Engineer: A tryptophan stands out among the small and aliphatic side chains of this mostly helical site. The target is a NolW-like domain-containing protein from Pseudomonadota, and the starting design is a 63-residue minibinder.

Target: MKRLFLPVLLLLPLSSQAAETVTITAEQWARPRTAEAVLAFPGLGPLLEEFERAPDSRIVIRHGGDDEAVLWVEELRSWLVALGVPAARIRLQADLATAEHVLLDARARGSEP

Starting design: ESELQRFFKSLPDLAGLRFYAAVRKILRAKGVEGAGQITFEEALEAVDSFSPEELEEVRRAIQ

Co-folded model of the target and the binder:
Amino acid sequence: MKRLFLPVLLLLPLSSQAAETVTITAEQWARPRTAEAVLAFPGLGPLLEEFERAPDSRIVIRHGGDDEAVLWVEELRSWLVALGVPAARIRLQADLATAEHVLLDARARGSEP
Amino acid sequence: ESELQRFFKSLPDLAGLRFYAAVRKILRAKGVEGAGQITFEEALEAVDSFSPEELEEVRRAIQ
């Protein structure tokens, strides 16, 4: 409890809304996936809000290159589409060395690599 | 919970996500503060206050 560094909130200088990376672990993915459970994934709501605030942004999903990771990510993409993310604004990057998690973030067009 | 809430709560996974997205969009269009961060349960609660036109928009979204 004392690690409150609560601070996390930080004290945000109140409008520091840099896109946070959402991590979804294979362990979380293995649980039953209802709409309510998906919407409770930490950080997903703020990610969608950031994406919607910047109409030229994309959601980038970084994942492992093995078959298990690819199947997982295709399903995750369909969930984002169901949540209103146009498929053309979702980018997949098979650049992780592990299939133990995937990473999502929202990248504004001006900050694309 | 109302009959309407029970109906939308029973939707299959992808349709449930479409329901949520539609409710969230409607609330944001109405200027509701915090609409971008509502929970699924809050989305269910919100539909009891929707007009018939808003409910029809939600019904179209879940198809």
């Amino acid at each position: 409890m004392k690690r409150l560094f609560l601070p996390v909130l930080l004290l945000l200088p109140l409008s520091s809304q840099a896109a946070e990376t959402v991590t979804i672990t294979a362990e979380q993915w293995a649980r039953p996936r209802t709409a309510e459970a998906v919407l409770a994934f930490p950080g997903l709501g703020p990610l969608l809000e950031e994406f919607e605030r910047a109409p030229d942004s994309r959601i980038v999903i970084r994942h492992g290159g093995d078959d298990e990771a690819v199947l997982w990510v295709e399903e995750l993409r369909s969930w984002l589409v169901a949540l209103g993310v146009p498929a053309a604004r979702i980018r997949l990057q098979a650049d992780l060395a592990t299939a133990e998690h995937v990473l999502l973030d929202a990248r504004a067009r001006g900050s694309e690599p | 919970e109302s009959e309407l809430q029970r109906f939308f709560k029973s939707l299959p996974d992808l349709a449930g996500l479409r329901f949520y997205a539609a409710v969230r969009k409607i609330l944001r269009a109405k200027g509701v503060e915090g609409a971008g961060q509502i929970t699924f349960e809050e989305a269910l609660e919100a539909v009891d206050s929707f007009s018939p036109e808003e409910l029809e928009e939600v019904r179209r979204a879940i198809q």

How do they meet?

Analyst: Every structure and binding outcome here is a prediction, not a measurement. The binder's second helix lays L14, L17, Y20 and A21 against a hydrophobic patch formed by the target's A35, V38, L39, W79, A82 and L83. Further along, binder R24 and R28 form salt bridges with target E52.

Engineer: The first round makes F7Y and Q37N in the binder. What happens?

Analyst: Computed binding goes up, and this becomes the working design. Loop residue Q37 hydrogen-bonds to target E49, whereas the shorter N37 only grazes G45 and E49. Position 7, in the first helix, has no steady target contact either way, so the contacts don't explain the gain.

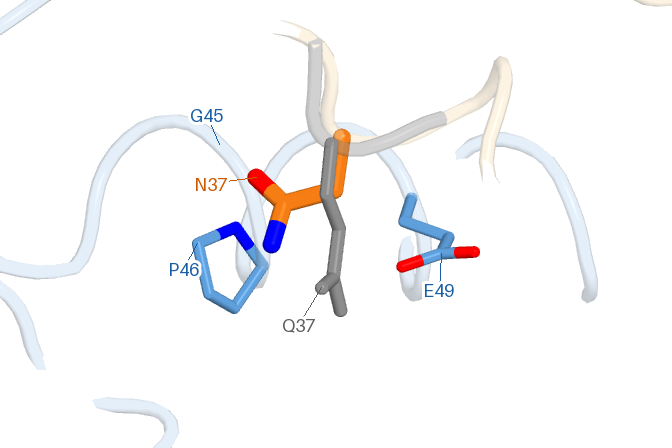
Q37N beside target G45, P46 and E49, with the old side chain gray, the new one orange and target residues blue. Each close-up shows one of several predicted models, with close polar atoms joined by dashes; a bond that most other predictions lack is treated as absent in the text.

Engineer: What about R24L, G36E and N37F?

Analyst: They bring a large predicted loss, with no reliable placement of the binder. Leucine cannot keep R24's salt bridge to target E52, and G36E puts a negative charge in the loop near target E49. Either could hurt.

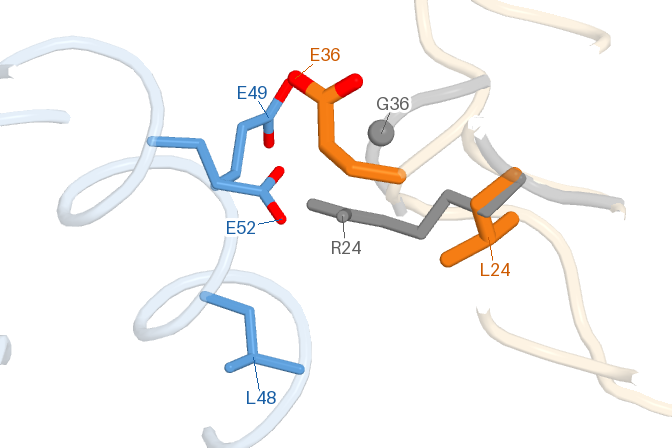
R24L and G36E on the earlier pose, near target L48, E49 and E52.

Engineer: And D13P with L17W, in the second helix?

Analyst: Computed binding falls sharply, and the pose is uncertain. Binder D13 lies against target W79, while L17 fills the middle of the hydrophobic patch. Tryptophan may be too bulky there, and proline may disturb the helix.

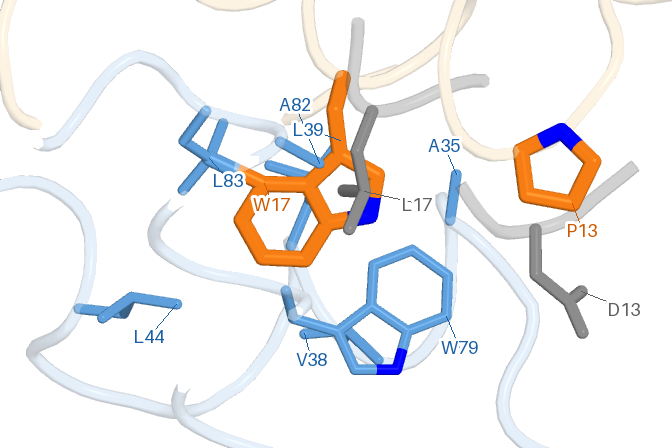
L17W and D13P by target A35, V38, L39, W79, A82 and L83.

Engineer: Suppose those positions take D13I and L17V.

Analyst: The predicted loss is large. I13 keeps target W79 and adds R33 and T34, but V17 lets go of V38, L39 and W79. The shorter valine probably leaves the patch underfilled.

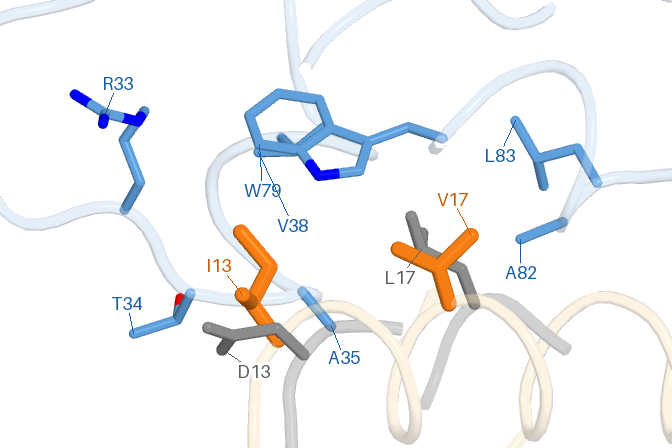
L17V and D13I with target R33, T34, A35, V38, W79, A82 and L83.

Engineer: How do A21V and G36S fare?

Analyst: Computed binding drops steeply, leaving no dependable pose. Binder A21 rests on target L83, perhaps too closely for a branched side chain. The loop may also need glycine's flexibility at 36.

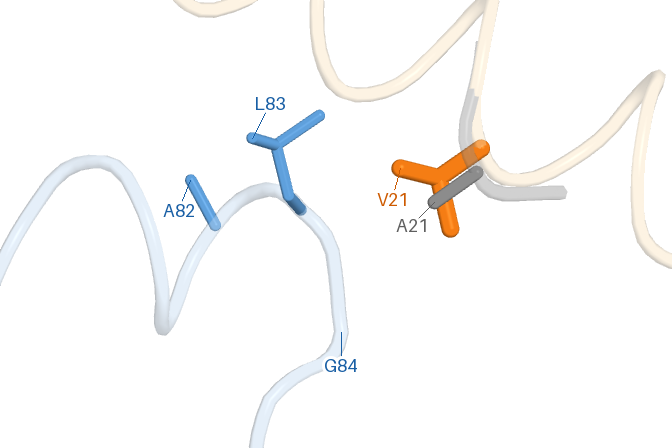
A21V next to target A82, L83 and G84.

Engineer: What comes of L14F, L17Q and A21L?

Analyst: A large predicted loss, and the binder finds no clear position. The swaps enlarge the residues facing target W79 and L83 and put a polar amide between them. Crowding and the cost of burying that amide are both plausible.

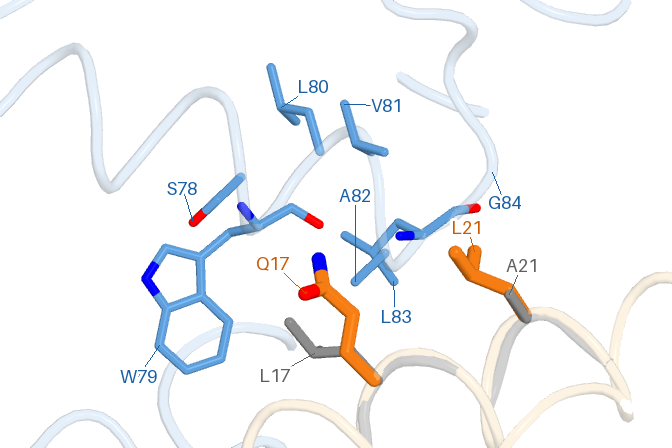
L17Q and A21L on the earlier pose, by target W79, A82 and L83.

Engineer: Now L17V with R28H?

Analyst: Computed binding goes far down, without a trustworthy pose. Valine shortens the central hydrophobic side chain, while histidine, short and mostly neutral, is unlikely to replace R28's salt bridge to target E52.

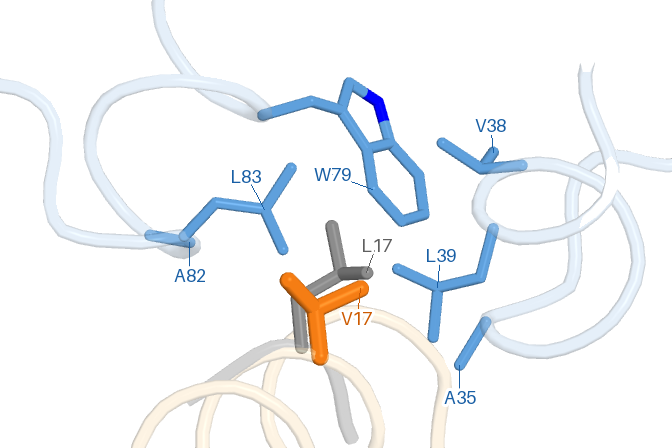
L17V facing target A35, V38, L39, W79, A82 and L83.

Engineer: What do L17M and Y20P do?

Analyst: They give a heavy predicted loss and an unresolved pose. Proline removes the ring that covers target L39 and L83 and interrupts the helix's backbone hydrogen bonds. That could be enough, so this says little about methionine.

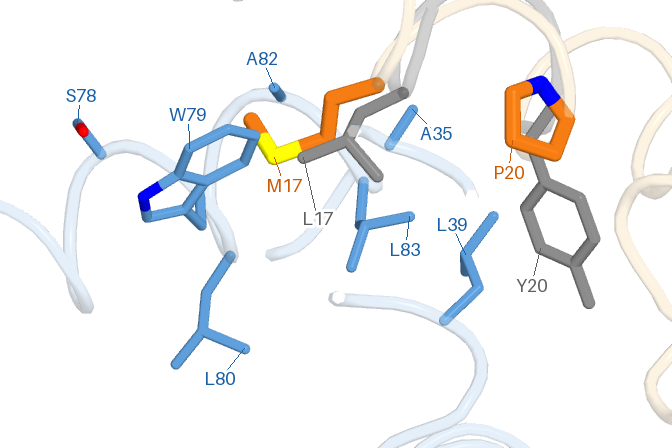
L17M and Y20P on the earlier pose, near target L39, W79 and L83.

Engineer: Next come R24K, G36R and F40M.

Analyst: Computed binding goes down. K24 keeps the salt bridge to target E52, but R36 sits near the like-charged target R53. In the third helix, M40 retains E36 and L39 but loses the A35 contact that F40 makes, and binder Y20 slips off L83. Repulsion and looser packing may both contribute.

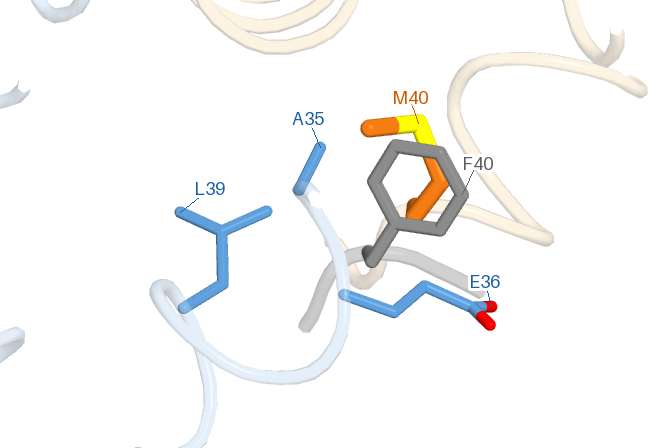
F40M against target A35, E36 and L39.

Engineer: What about K25R, R28K and N37L?

Analyst: That is a predicted gain, and all three enter the working design. Where N37 only brushes the surface, L37 lies against target G45, P46 and E49. Binder K28 and R24 now both form salt bridges with E49 as well as E52, while position 25 still has no steady contact. Better loop packing and charge pairing are likely reasons, though no swap is isolated.

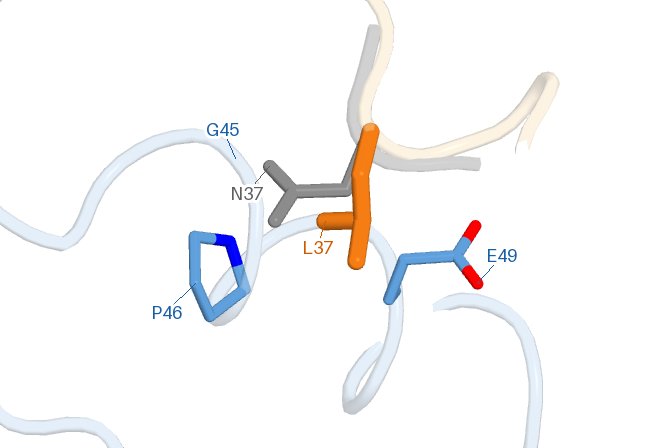
N37L beside target G45, P46 and E49.

Engineer: From there, L14F, L17V and R18E?

Analyst: Computed binding declines. F14 extends from target W79 to S78 and A82, and position 18 still touches A82, but V17 loses V38. The larger ring may partly make up for the smaller valine, since this loss is milder than in the earlier L17V rounds.

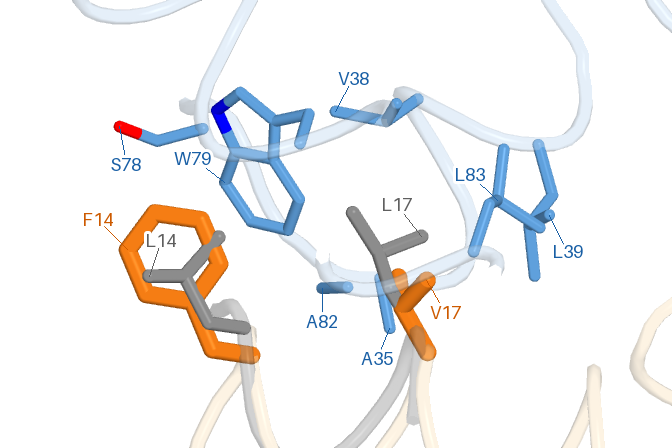
L17V and L14F with target A35, V38, L39, S78, W79, A82 and L83.

Engineer: And L17W, A21R and F40Y?

Analyst: The result is a large predicted loss, with the placement in doubt. All three enlarge side chains already in contact with the target, and arginine brings a charge to its hydrophobic L83. The interface probably lacks the room.

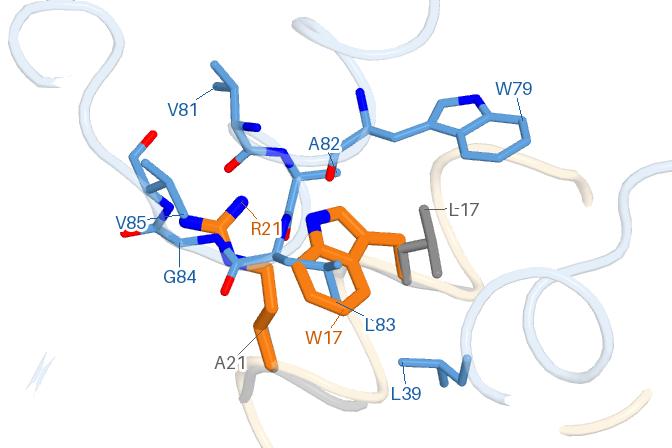
L17W and A21R on the earlier pose, by target L39, W79, A82 and L83.

Engineer: How does K9E with L17Q turn out?

Analyst: Computed binding plunges, and no pose is convincing. Binder K9, in the first helix, has no steady target contact, so suspicion falls on a polar glutamine entering the hydrophobic patch. An indirect effect of the charge reversal remains possible.

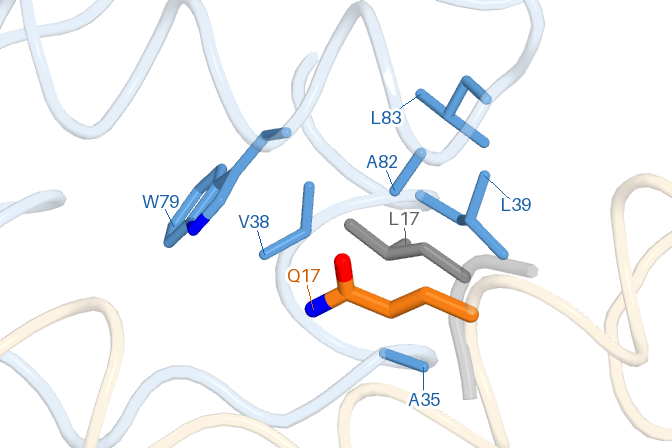
L17Q on the earlier pose, facing target A35, V38, L39, W79, A82 and L83.

Engineer: What follows from L17F, R18L and F40Q?

Analyst: A steep predicted loss, with no settled pose. A rigid ring may fit the patch less well than leucine, and glutamine gives up F40's aromatic cover over target A35, E36 and L39. The part played by position 18, beside A82, can't be separated out.

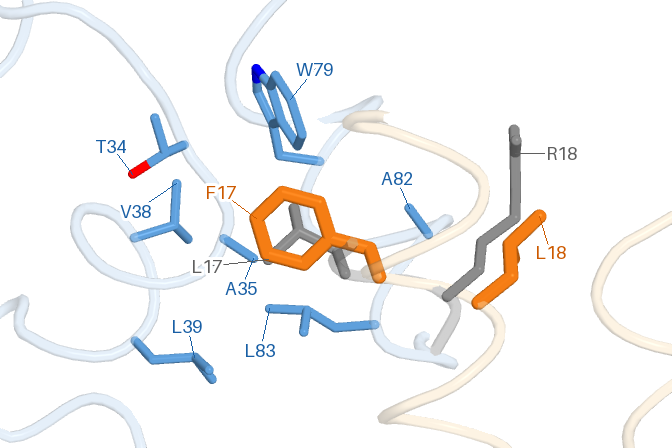
L17F and R18L near target A35, V38, L39, W79, A82 and L83.

Engineer: And L17S with R18Y?

Analyst: Computed binding goes down a long way, and the pose is unreliable. Small, polar serine would leave most of leucine's space empty, and a tyrosine beside target A82 seems unlikely to compensate.

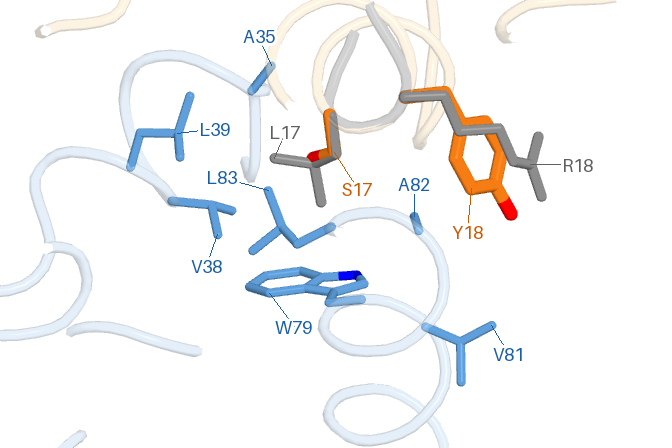
L17S and R18Y on the earlier pose, by target V38, L39, W79 and A82.

Engineer: What happens with D13E and R18L?

Analyst: Computed binding rises, and both swaps are carried forward. By now D13 only skims target R33 and A35. The longer E13 reaches T34, V38 and W79 and hydrogen-bonds to W79, despite the like-charged E75 nearby. L18 keeps arginine's contact with A82, which binder L17 no longer touches. The added reach and a nonpolar partner for A82 may both help.

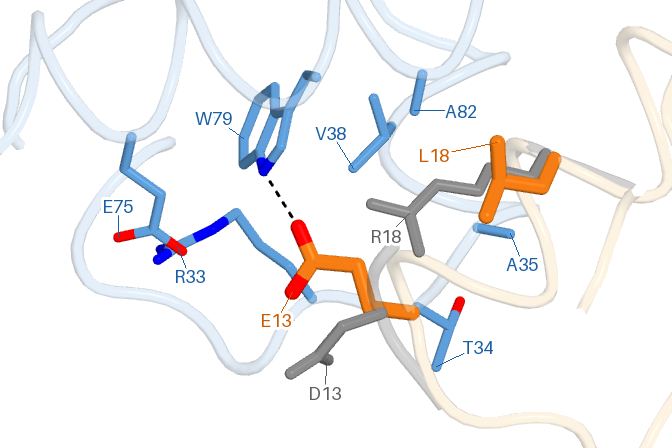
D13E and R18L with target R33, T34, A35, V38, E75, W79 and A82.

Engineer: Then E13K, L18I and F40R?

Analyst: The predicted loss is large, and the binder has no well-defined position. Lysine cannot accept a hydrogen bond from target W79, isoleucine changes the shape facing A82, and arginine puts a charge against L39. Any of these might be responsible.

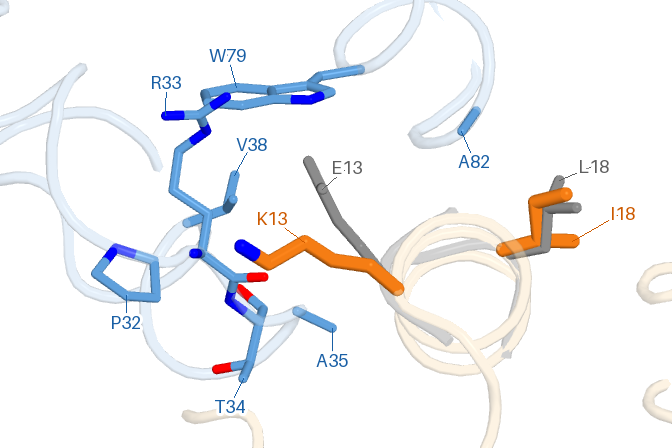
E13K and L18I on the earlier pose, near target T34, V38, W79 and A82.

Engineer: What about L14K and F40L?

Analyst: Computed binding falls markedly. K14 keeps target A82, adds W79 and hydrogen-bonds to S78, while L40 touches the same residues as F40 and binder L17 regains A82. However, binder E13 loses V38 and its hydrogen bond to W79. That shift may matter, though the contacts only partly explain so large a drop.

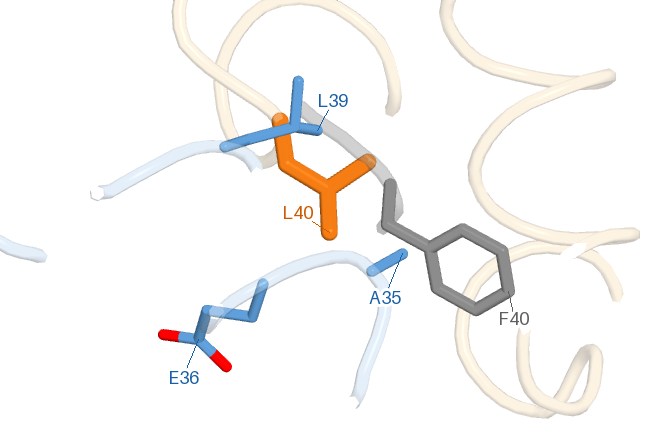
F40L against target A35, E36 and L39.

Engineer: Which design comes out best overall?

Analyst: The working design from the D13E and R18L round. It also carries F7Y, K25R, R28K and, by way of asparagine, Q37L. Its predicted binding is far above the start's, and its interface is modelled with confidence.

Final design: ESELQRYFKSLPELAGLLFYAAVRRILKAKGVEGAGLITFEEALEAVDSFSPEELEEVRRAIQ

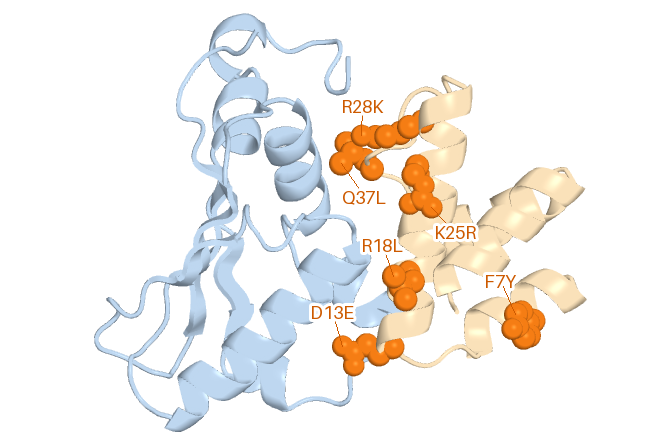
The final complex, target pale blue and binder pale orange, with side chains that differ from the start as orange spheres.

Engineer: So what does this target want from a binder?

Analyst: The predictions favor a closely fitted hydrophobic core, with binder L17 against target A35, V38, L39, W79 and L83. Around it they favor a small A21 on L83, aromatic Y20 and F40 over L39, and leucines at 14 and 18 by A82. At the edges, they favor a glutamate at 13 accepting a hydrogen bond from W79, positive side chains at 24 and 28 for target E49 and E52, and leucine at 37 over G45 and P46.

They disfavor resizing L17 or making it polar, enlarging A21, replacing F40 or G36, and putting proline in the second helix. Because the swaps always come in groups, each of these preferences is an inference from the pattern across rounds.